Q: What chemical problem does this site pose?

A: The target, a betaproteobacterial protein containing the C-terminal domain of the DNA mimic DMP19, mixes exposed aromatic rings with basic and acidic patches. A binder must cover the rings while accommodating both kinds of charge. All structures and binding outcomes here come from computation, not experiment.

Q: We begin with these sequences.

Target: MPCKGGFRGRIEEGKKRREREREHENSAERKYWLALIDRIYKTPEGIGGLSHAEKTYYAVSCLMGEVYNGGFEQYFSNSSGELYGLALDGLFEFGAEKTAGLLAQAKEVLFGDLPVPTDQSGRQKLMPTLGNDSHPAWGKLDVLDKAFYADTDQLTEKCAVYAAHHKLYKDS

Starting minibinder: MTRDEILRRLRRLSRKYADESGDPELQEMVRDANYESRVIQDGSAAELRDMADYYEELVRARFPPEQQKELLGVLRALREELAK

Predicted structure:
């Protein structure tokens, strides 16, 4: 259904909602996320200094953010693709097995039997280029993206349950 | 080209060119447009034409001529597909 004010209206409503959320967002989750990012980039250990539960939460949250924004192509093309192994393991740990299957299939589409390169440049070199619109990988990723957006595993809820179980950002 | 293929090309090229520009404002505008275009990609021809009008205004206002020619070509292909 068209948004009130058409496509331009959609753009404007999205901007207003995001700005209100940023200005008025005071959630414990948001504060935790910012603190987590700070720890990753401020310490020499980086992500290695995080507990298992923290790494798992971080890796799956990065996956959700990238795929919802620009699909599996964006996830693997951006620095987030470095986290593939942690994200896959985290999805199984959450009980999000259908979603783990989607991630594994996206990896198979892009890299086949090869391990996912740890460097961004290496991943981008193996991925199809923009000029090859008919490459079969693009259609396969579109199908996987749509399945991810359907969220049959209720991943958003499972991520919140995981965080609560491990007391990642609740007062204790 | 199918409707989905044309929409994918539009989003990828606009993102590529916005990134190459180094202009944070253009990058944000394209990211917002690309997000909303994905939300309505299975929508009616009328909704997608309205989206195409928005992209055309953005392209004409913010992209250099060489990039405008290519992006407007993608938008033309989309409009032709929607007219079928």
């Amino acid at each position: 259904m068209p948004c009130k004010g058409g496509f331009r209206g959609r753009i404007e409503e999205g901007k207003k909602r995001r700005e209100r959320e940023r200005e008025h967002e005071n959630s414990a989750e948001r504060k935790y996320w910012l603190a987590l990012i700070d720890r990753i980039y401020k310490t020499p250990e980086g992500i290695g200094g995080l507990s298992h539960a923290e790494k798992t939460y971080y890796a799956v949250s990065c996956l959700m953010g990238e795929v919802y924004n620009g699909g599996f192509e964006q996830y693997f093309s951006n620095s987030s693709g470095e986290l593939y192994g942690l994200a896959l393991d985290g999805l199984f740990e959450f009980g999000a097995e259908k979603t783990a299957g989607l991630l594994a299939q996206a990896k198979e589409v892009l890299f086949g039997d090869l391990p996912v390169p740890t460097d961004q440049s290496g991943r981008q070199k193996l991925m199809p280029t923009l000029g090859n619109d008919s490459h079969p990988a693009w259609g396969k990723l579109d199908v996987l993206d749509k399945a991810f957006y359907a969220d049959t595993d209720q991943l958003t809820e499972k991520c919140a349950v995981y965080a609560a179980h491990h007391k990642l950002y609740k007062d204790s | 080209m199918t409707r989905d293929e044309i929409l994918r090309r539009l989003r990828r090229l606009s993102r590529k060119y916005a990134d190459e520009s180094g202009d944070p404002e253009l990058q944000e505008m394209v990211r917002d447009a690309n997000y909303e275009s994905r939300v309505i990609q299975d929508g009616s021809a009328a909704e997608l034409r309205d989206m195409a009008d928005y992209y055309e205004e953005l392209v004409r206002a913010r992209f250099p001529p060489e990039q405008q020619k290519e992006l407007l070509g993608v938008l033309r292909a989309l409009r032709e597909e929607l007219a079928k």

What does binder Arg12 to His do?

A: The modelled interface deteriorates, so the start remains the working design. Arg12, in the first helix, lies against target Glu73, Leu130 and Trp138, forming a salt bridge with Glu73. Histidine is shorter and mostly neutral, which may matter, but the mutant cannot be placed reliably.

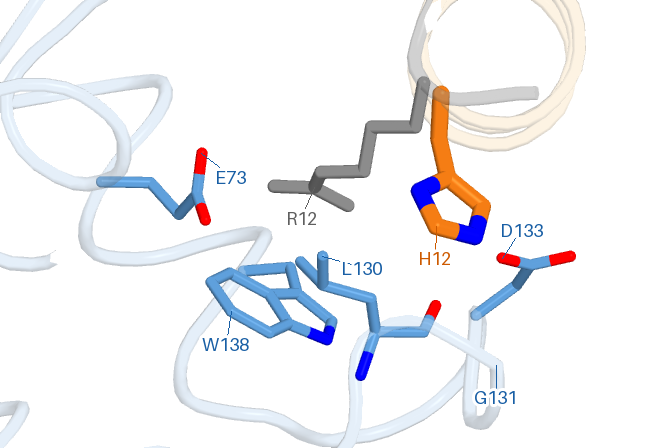
Binder Arg12 to His near target Glu73, Leu130 and Trp138, with the old side chain gray, the new one orange and target residues blue. Here and below, any dashes link polar atoms that lie close in one sampled model; the description keeps to bonds found in a majority of the models.

Q: What about binder Glu5 to Gln?

A: The modelled interface improves, and this mutant becomes the working design. Glu5, in the first helix, has no lasting contact, whereas Gln5 rests on target Asp133 and hydrogen-bonds to its backbone. Removing a negative charge probably eases the approach to that acidic loop residue.

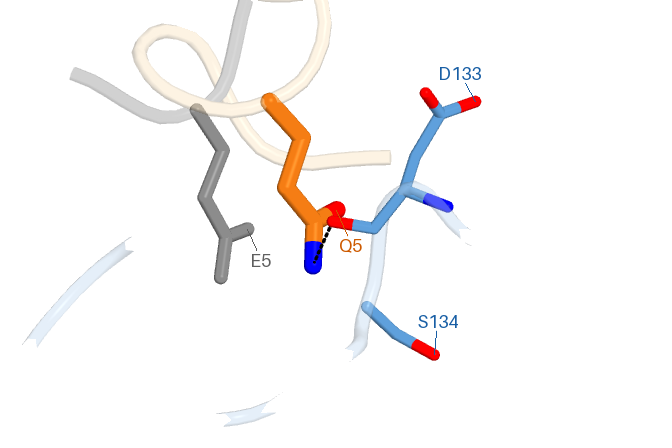
Binder Glu5 to Gln beside target Asp133 and Ser134.

Q: And binder Arg8 to Lys with Lys16 to Ile?

A: The modelled interface deteriorates sharply, and both are dropped. In the first helix, Arg8 lies on target Trp138 and pairs with Asp142, while Lys16 touches Leu130. The mutant's placement is uncertain, and this pair alone cannot show which substitution is responsible.

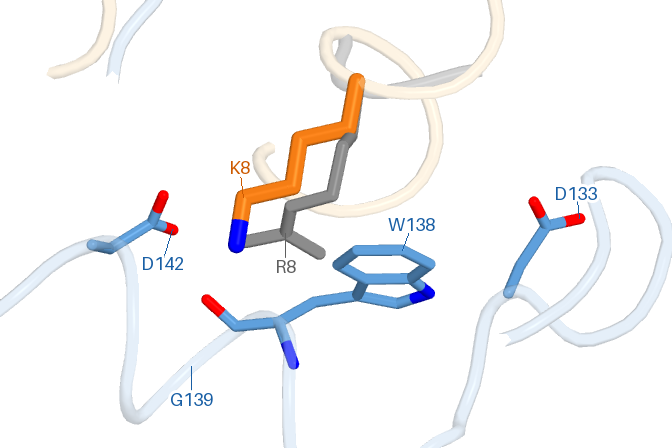
Binder Arg8 to Lys, overlaid on the earlier pose, near target Trp138 and Asp142.

Q: What follows from binder Arg38 to Leu with Glu47 to Gln?

A: The modelled interface improves, and both join the working design. Arg38, in the second helix, forms a salt bridge with target Asp145 and a hydrogen bond with Tyr149. Leucine instead nestles against Asp142 and Tyr149. Binder Arg11 also gains a salt bridge to target Asp142, and binder Arg15 hydrogen-bonds to target Gly70 and Gln74. Position 47, in the third helix, has no stable contact either way.

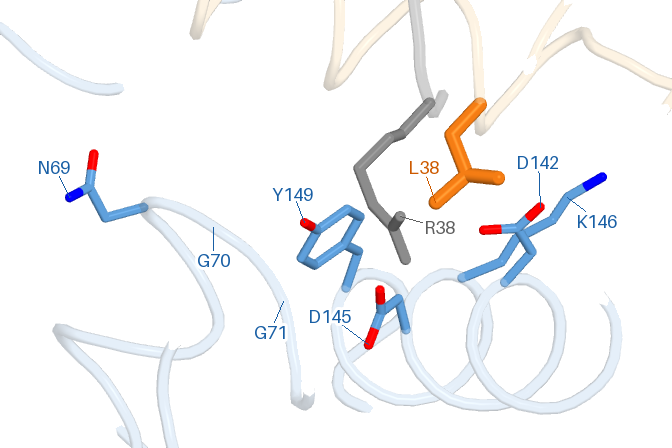
Binder Arg38 to Leu among target Asp142, Asp145 and Tyr149.

Q: Suppose binder Leu38 alone returns to Arg?

A: The modelled interface deteriorates, so leucine stays. Arginine recovers its bonds to target Asp145 and Tyr149, but the binder's Arg11 loses target Asp142 and its Arg15 loses Gly70. This isolates a benefit from leucine, perhaps because it lets neighbouring side chains settle better.

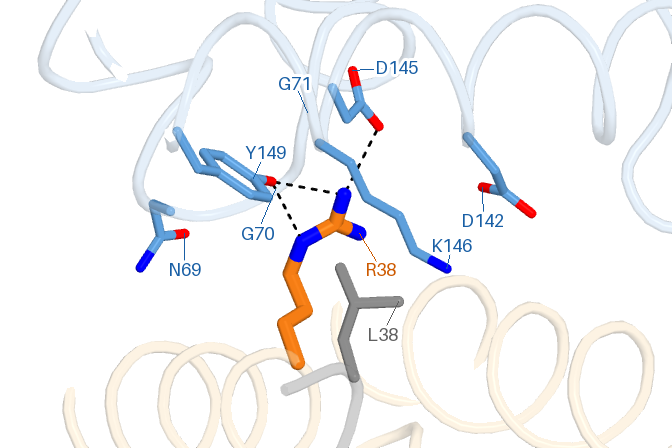
Binder Leu38 to Arg among target Asp142, Asp145 and Tyr149.

Q: How does binder Asp23 to Asn fare?

A: The modelled interface is essentially unchanged, and Asp23 is retained. Neither side chain engages the target from this loop.

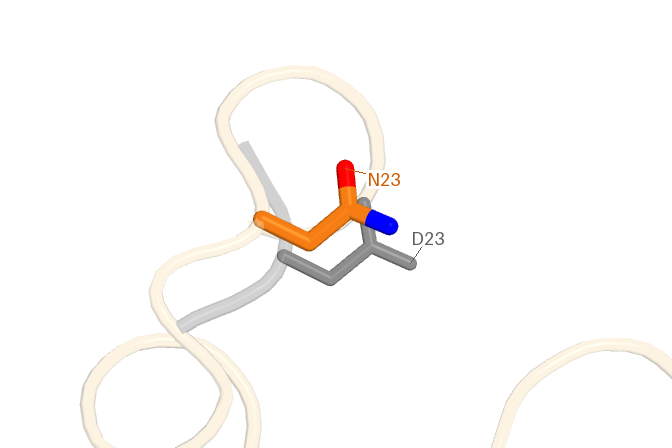
Binder Asp23 to Asn, with no target residue close enough to draw.

Q: And binder Glu36 to Arg?

A: Here the modelled interface deteriorates, and glutamate stays. Glu36, in the second helix, touches target Phe7, Arg10 and Ile11, pairing with Arg10. Arginine touches the same residues but replaces that salt bridge with neighbouring positive charges, a likely source of repulsion.

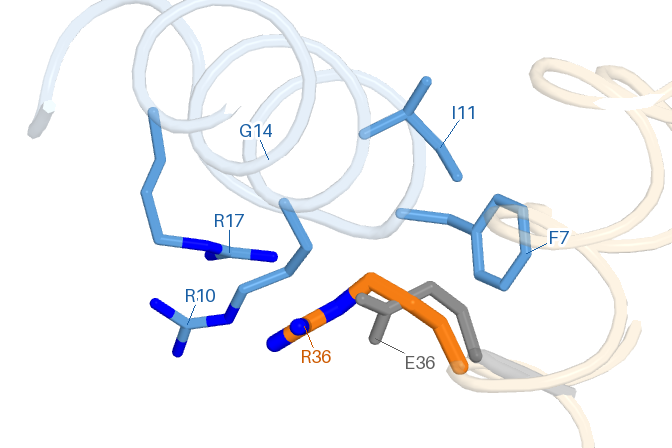
Binder Glu36 to Arg beside target Phe7, Arg10 and Ile11.

Q: What happens with binder Tyr35 to His?

A: The modelled interface holds about level, leaving the working design as it is. Either ring sits against target Tyr68 and Tyr149 from the second helix.

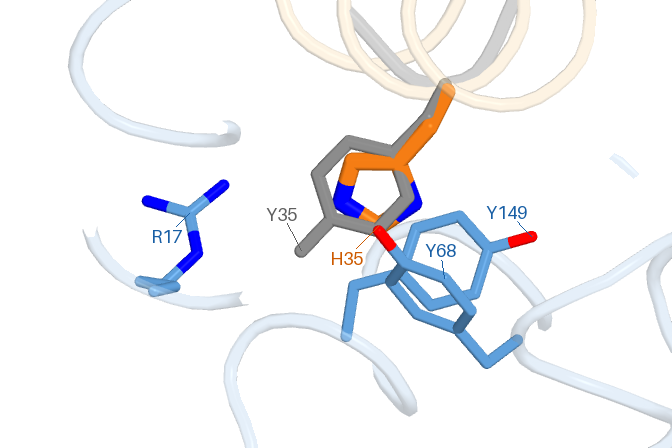
Binder Tyr35 to His near target Tyr68 and Tyr149.

Q: And binder Tyr35 to Ile?

A: The modelled interface improves greatly, and Ile35 enters the working design. It meets the same target tyrosines, so the contacts alone do not explain the gain. A branched aliphatic side chain may fit them better than either ring. Binder Gln41 gains a hydrogen bond to target Asp142, but it also does so in the histidine mutant.

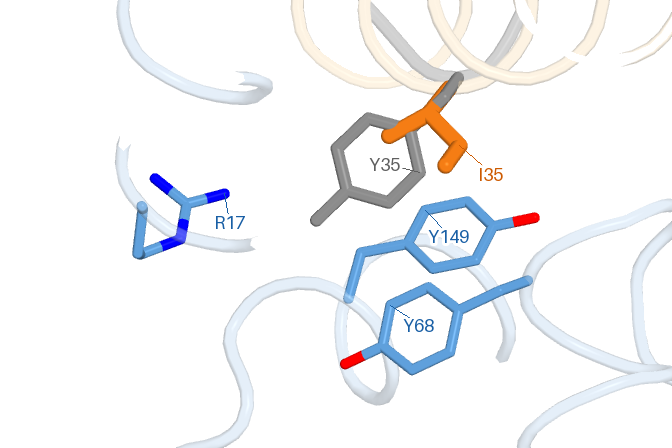
Binder Tyr35 to Ile near target Tyr68 and Tyr149.

Q: What about binder Ser37 to Gly?

A: Little changes in the modelled interface, and serine is kept. Ser37, in the second helix, rests on target Phe7, which glycine only grazes, suggesting that this contact contributes little.

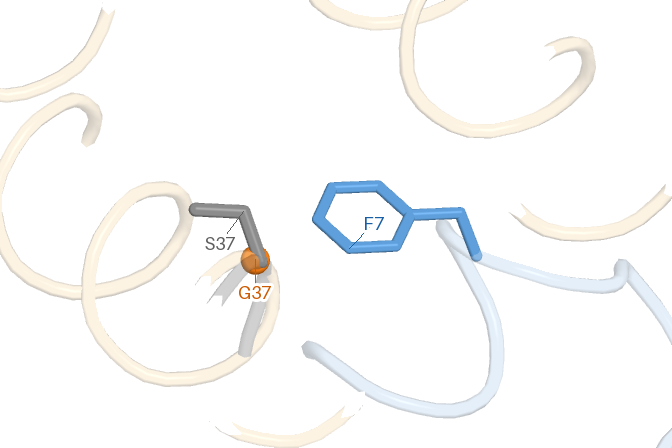
Binder Ser37 to Gly beside target Phe7.

Q: And binder Tyr54 to Phe?

A: The modelled interface stays much the same, and tyrosine remains. Both rings reach from the third helix to target Phe7, Arg8 and Ile11, so the hydroxyl appears dispensable.

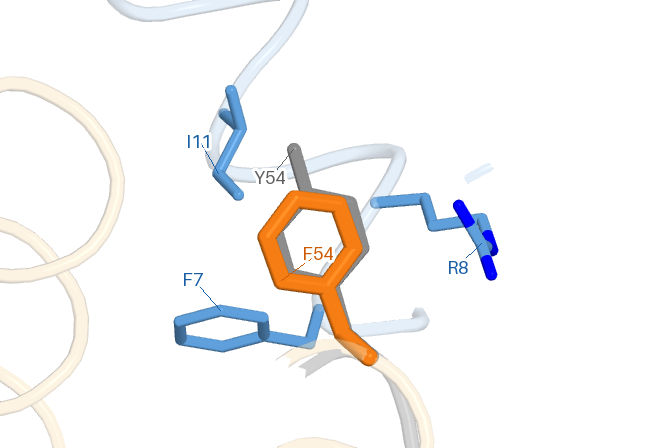
Binder Tyr54 to Phe against target Phe7, Arg8 and Ile11.

Q: What comes of binder Arg12 to Ile with Arg31 to Lys?

A: The modelled interface deteriorates severely, and neither is adopted. Arg12 lies on target Trp138, while isoleucine touches Leu130 instead. In the second helix, Lys31 keeps arginine's contacts with target Tyr68 and Asn69 and is no longer close to the like charges of Arg18 and Arg22. Losing the tryptophan contact could be costly, but the effects cannot be separated.

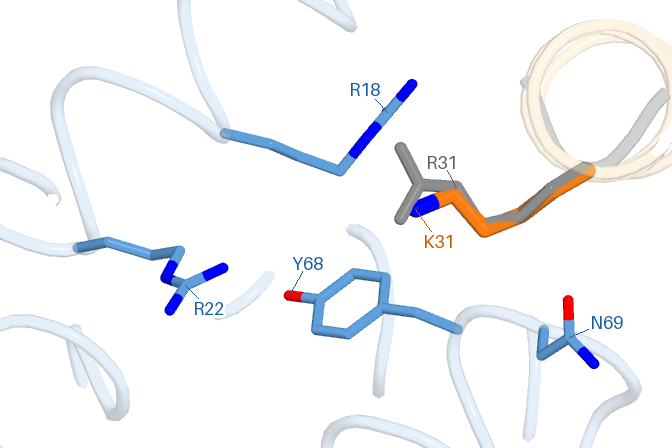
Binder Arg31 to Lys near target Arg18, Arg22, Tyr68 and Asn69.

Q: And binder Ile35 to Tyr with Val39 to Glu?

A: This pair makes the modelled interface deteriorate steeply and is set aside. Tyr35 still meets target Tyr68 and Tyr149, and position 39, in the same helix, keeps its backbone hydrogen bond to target Lys146. Undoing the earlier isoleucine gain could account for the loss, leaving glutamate's effect unknown.

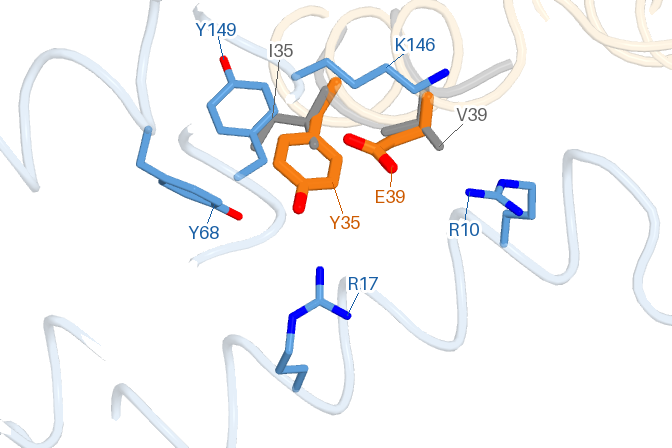
Binder Ile35 to Tyr and Val39 to Glu near target Tyr68, Lys146 and Tyr149.

Q: What does binder Arg8 to Lys do by itself?

A: The modelled interface deteriorates greatly, so arginine stays. Lysine pairs with target Asp142 and also Glu73, but leaves Trp138. Charge alone seems insufficient: arginine's flat guanidinium group probably suits the tryptophan ring better. This substitution may also explain the earlier result with Lys16 to Ile.

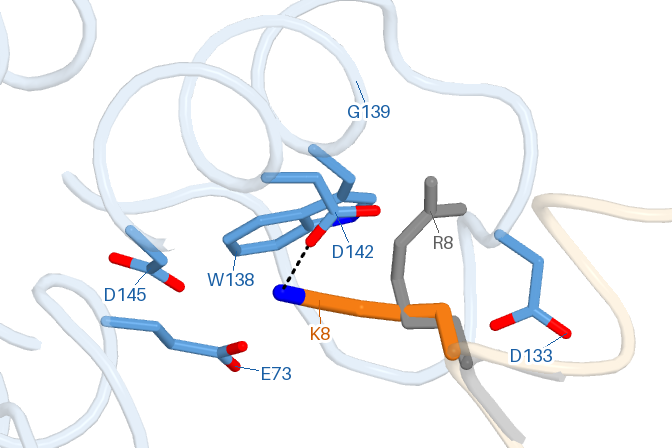
Binder Arg8 to Lys among target Glu73, Trp138 and Asp142.

Q: And binder Arg31 to Leu with Gln41 to Lys?

A: The modelled interface deteriorates markedly, and the working design stands. Leu31 still touches target Tyr68 and Asn69 while removing the positive charge near Arg18 and Arg22. In a binder loop, Lys41 touches target Asp142 but lacks glutamine's hydrogen bond. That bond also vanishes harmlessly in the Gly37 mutant, so the contacts leave this loss unexplained.

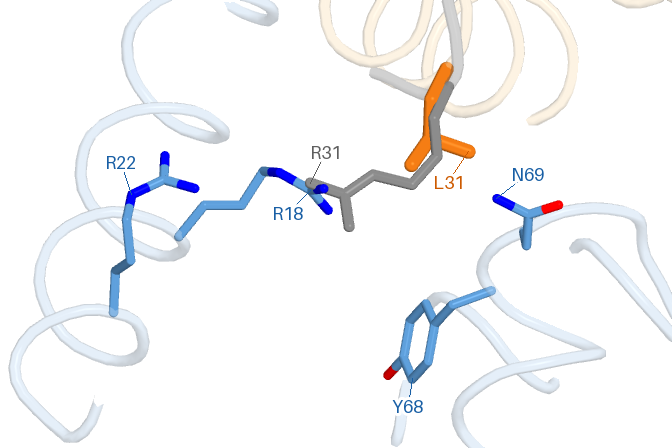
Binder Arg31 to Leu near target Arg18, Arg22, Tyr68 and Asn69.

Q: Which design is best overall?

A: The one carrying Glu5 to Gln, Tyr35 to Ile, Arg38 to Leu and Glu47 to Gln. Its interface is confidently predicted and far better than the start's.

Final minibinder: MTRDQILRRLRRLSRKYADESGDPELQEMVRDANIESLVIQDGSAAQLRDMADYYEELVRARFPPEQQKELLGVLRALREELAK

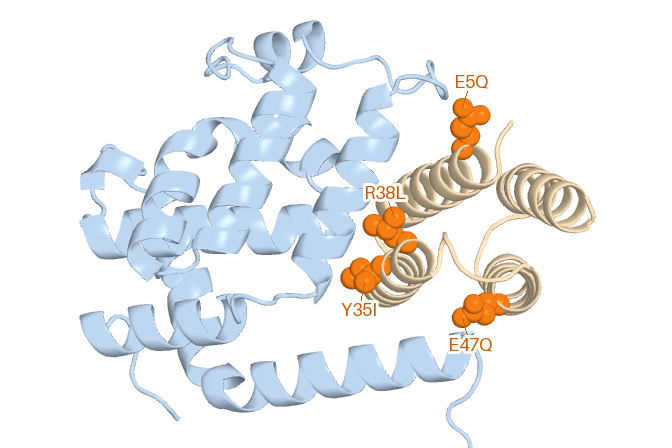
The final complex, with the target pale blue, the binder pale orange and side chains that differ from the start as orange spheres.

Q: So what does this target want from a binder?

A: The predictions favor aliphatic side chains at binder positions 35 and 38, with isoleucine against target Tyr68 and Tyr149 and leucine beside Tyr149. They favor binder Arg8 and Arg12 on target Trp138, neutral Gln5 by target Asp133, and acidic Glu36 facing target Arg10. Binder Ile40, Met51, Tyr54 and Tyr55 cover target Phe7, with either tyrosine or phenylalanine serving at 54.

They disfavor lysine at binder position 8, histidine at 12, and arginine at 36 or 38. Replacing binder Arg31 calls for caution, though it is changed only alongside other substitutions. An added salt bridge need not help, and around this target's aromatic rings, shape appears to matter as much as charge.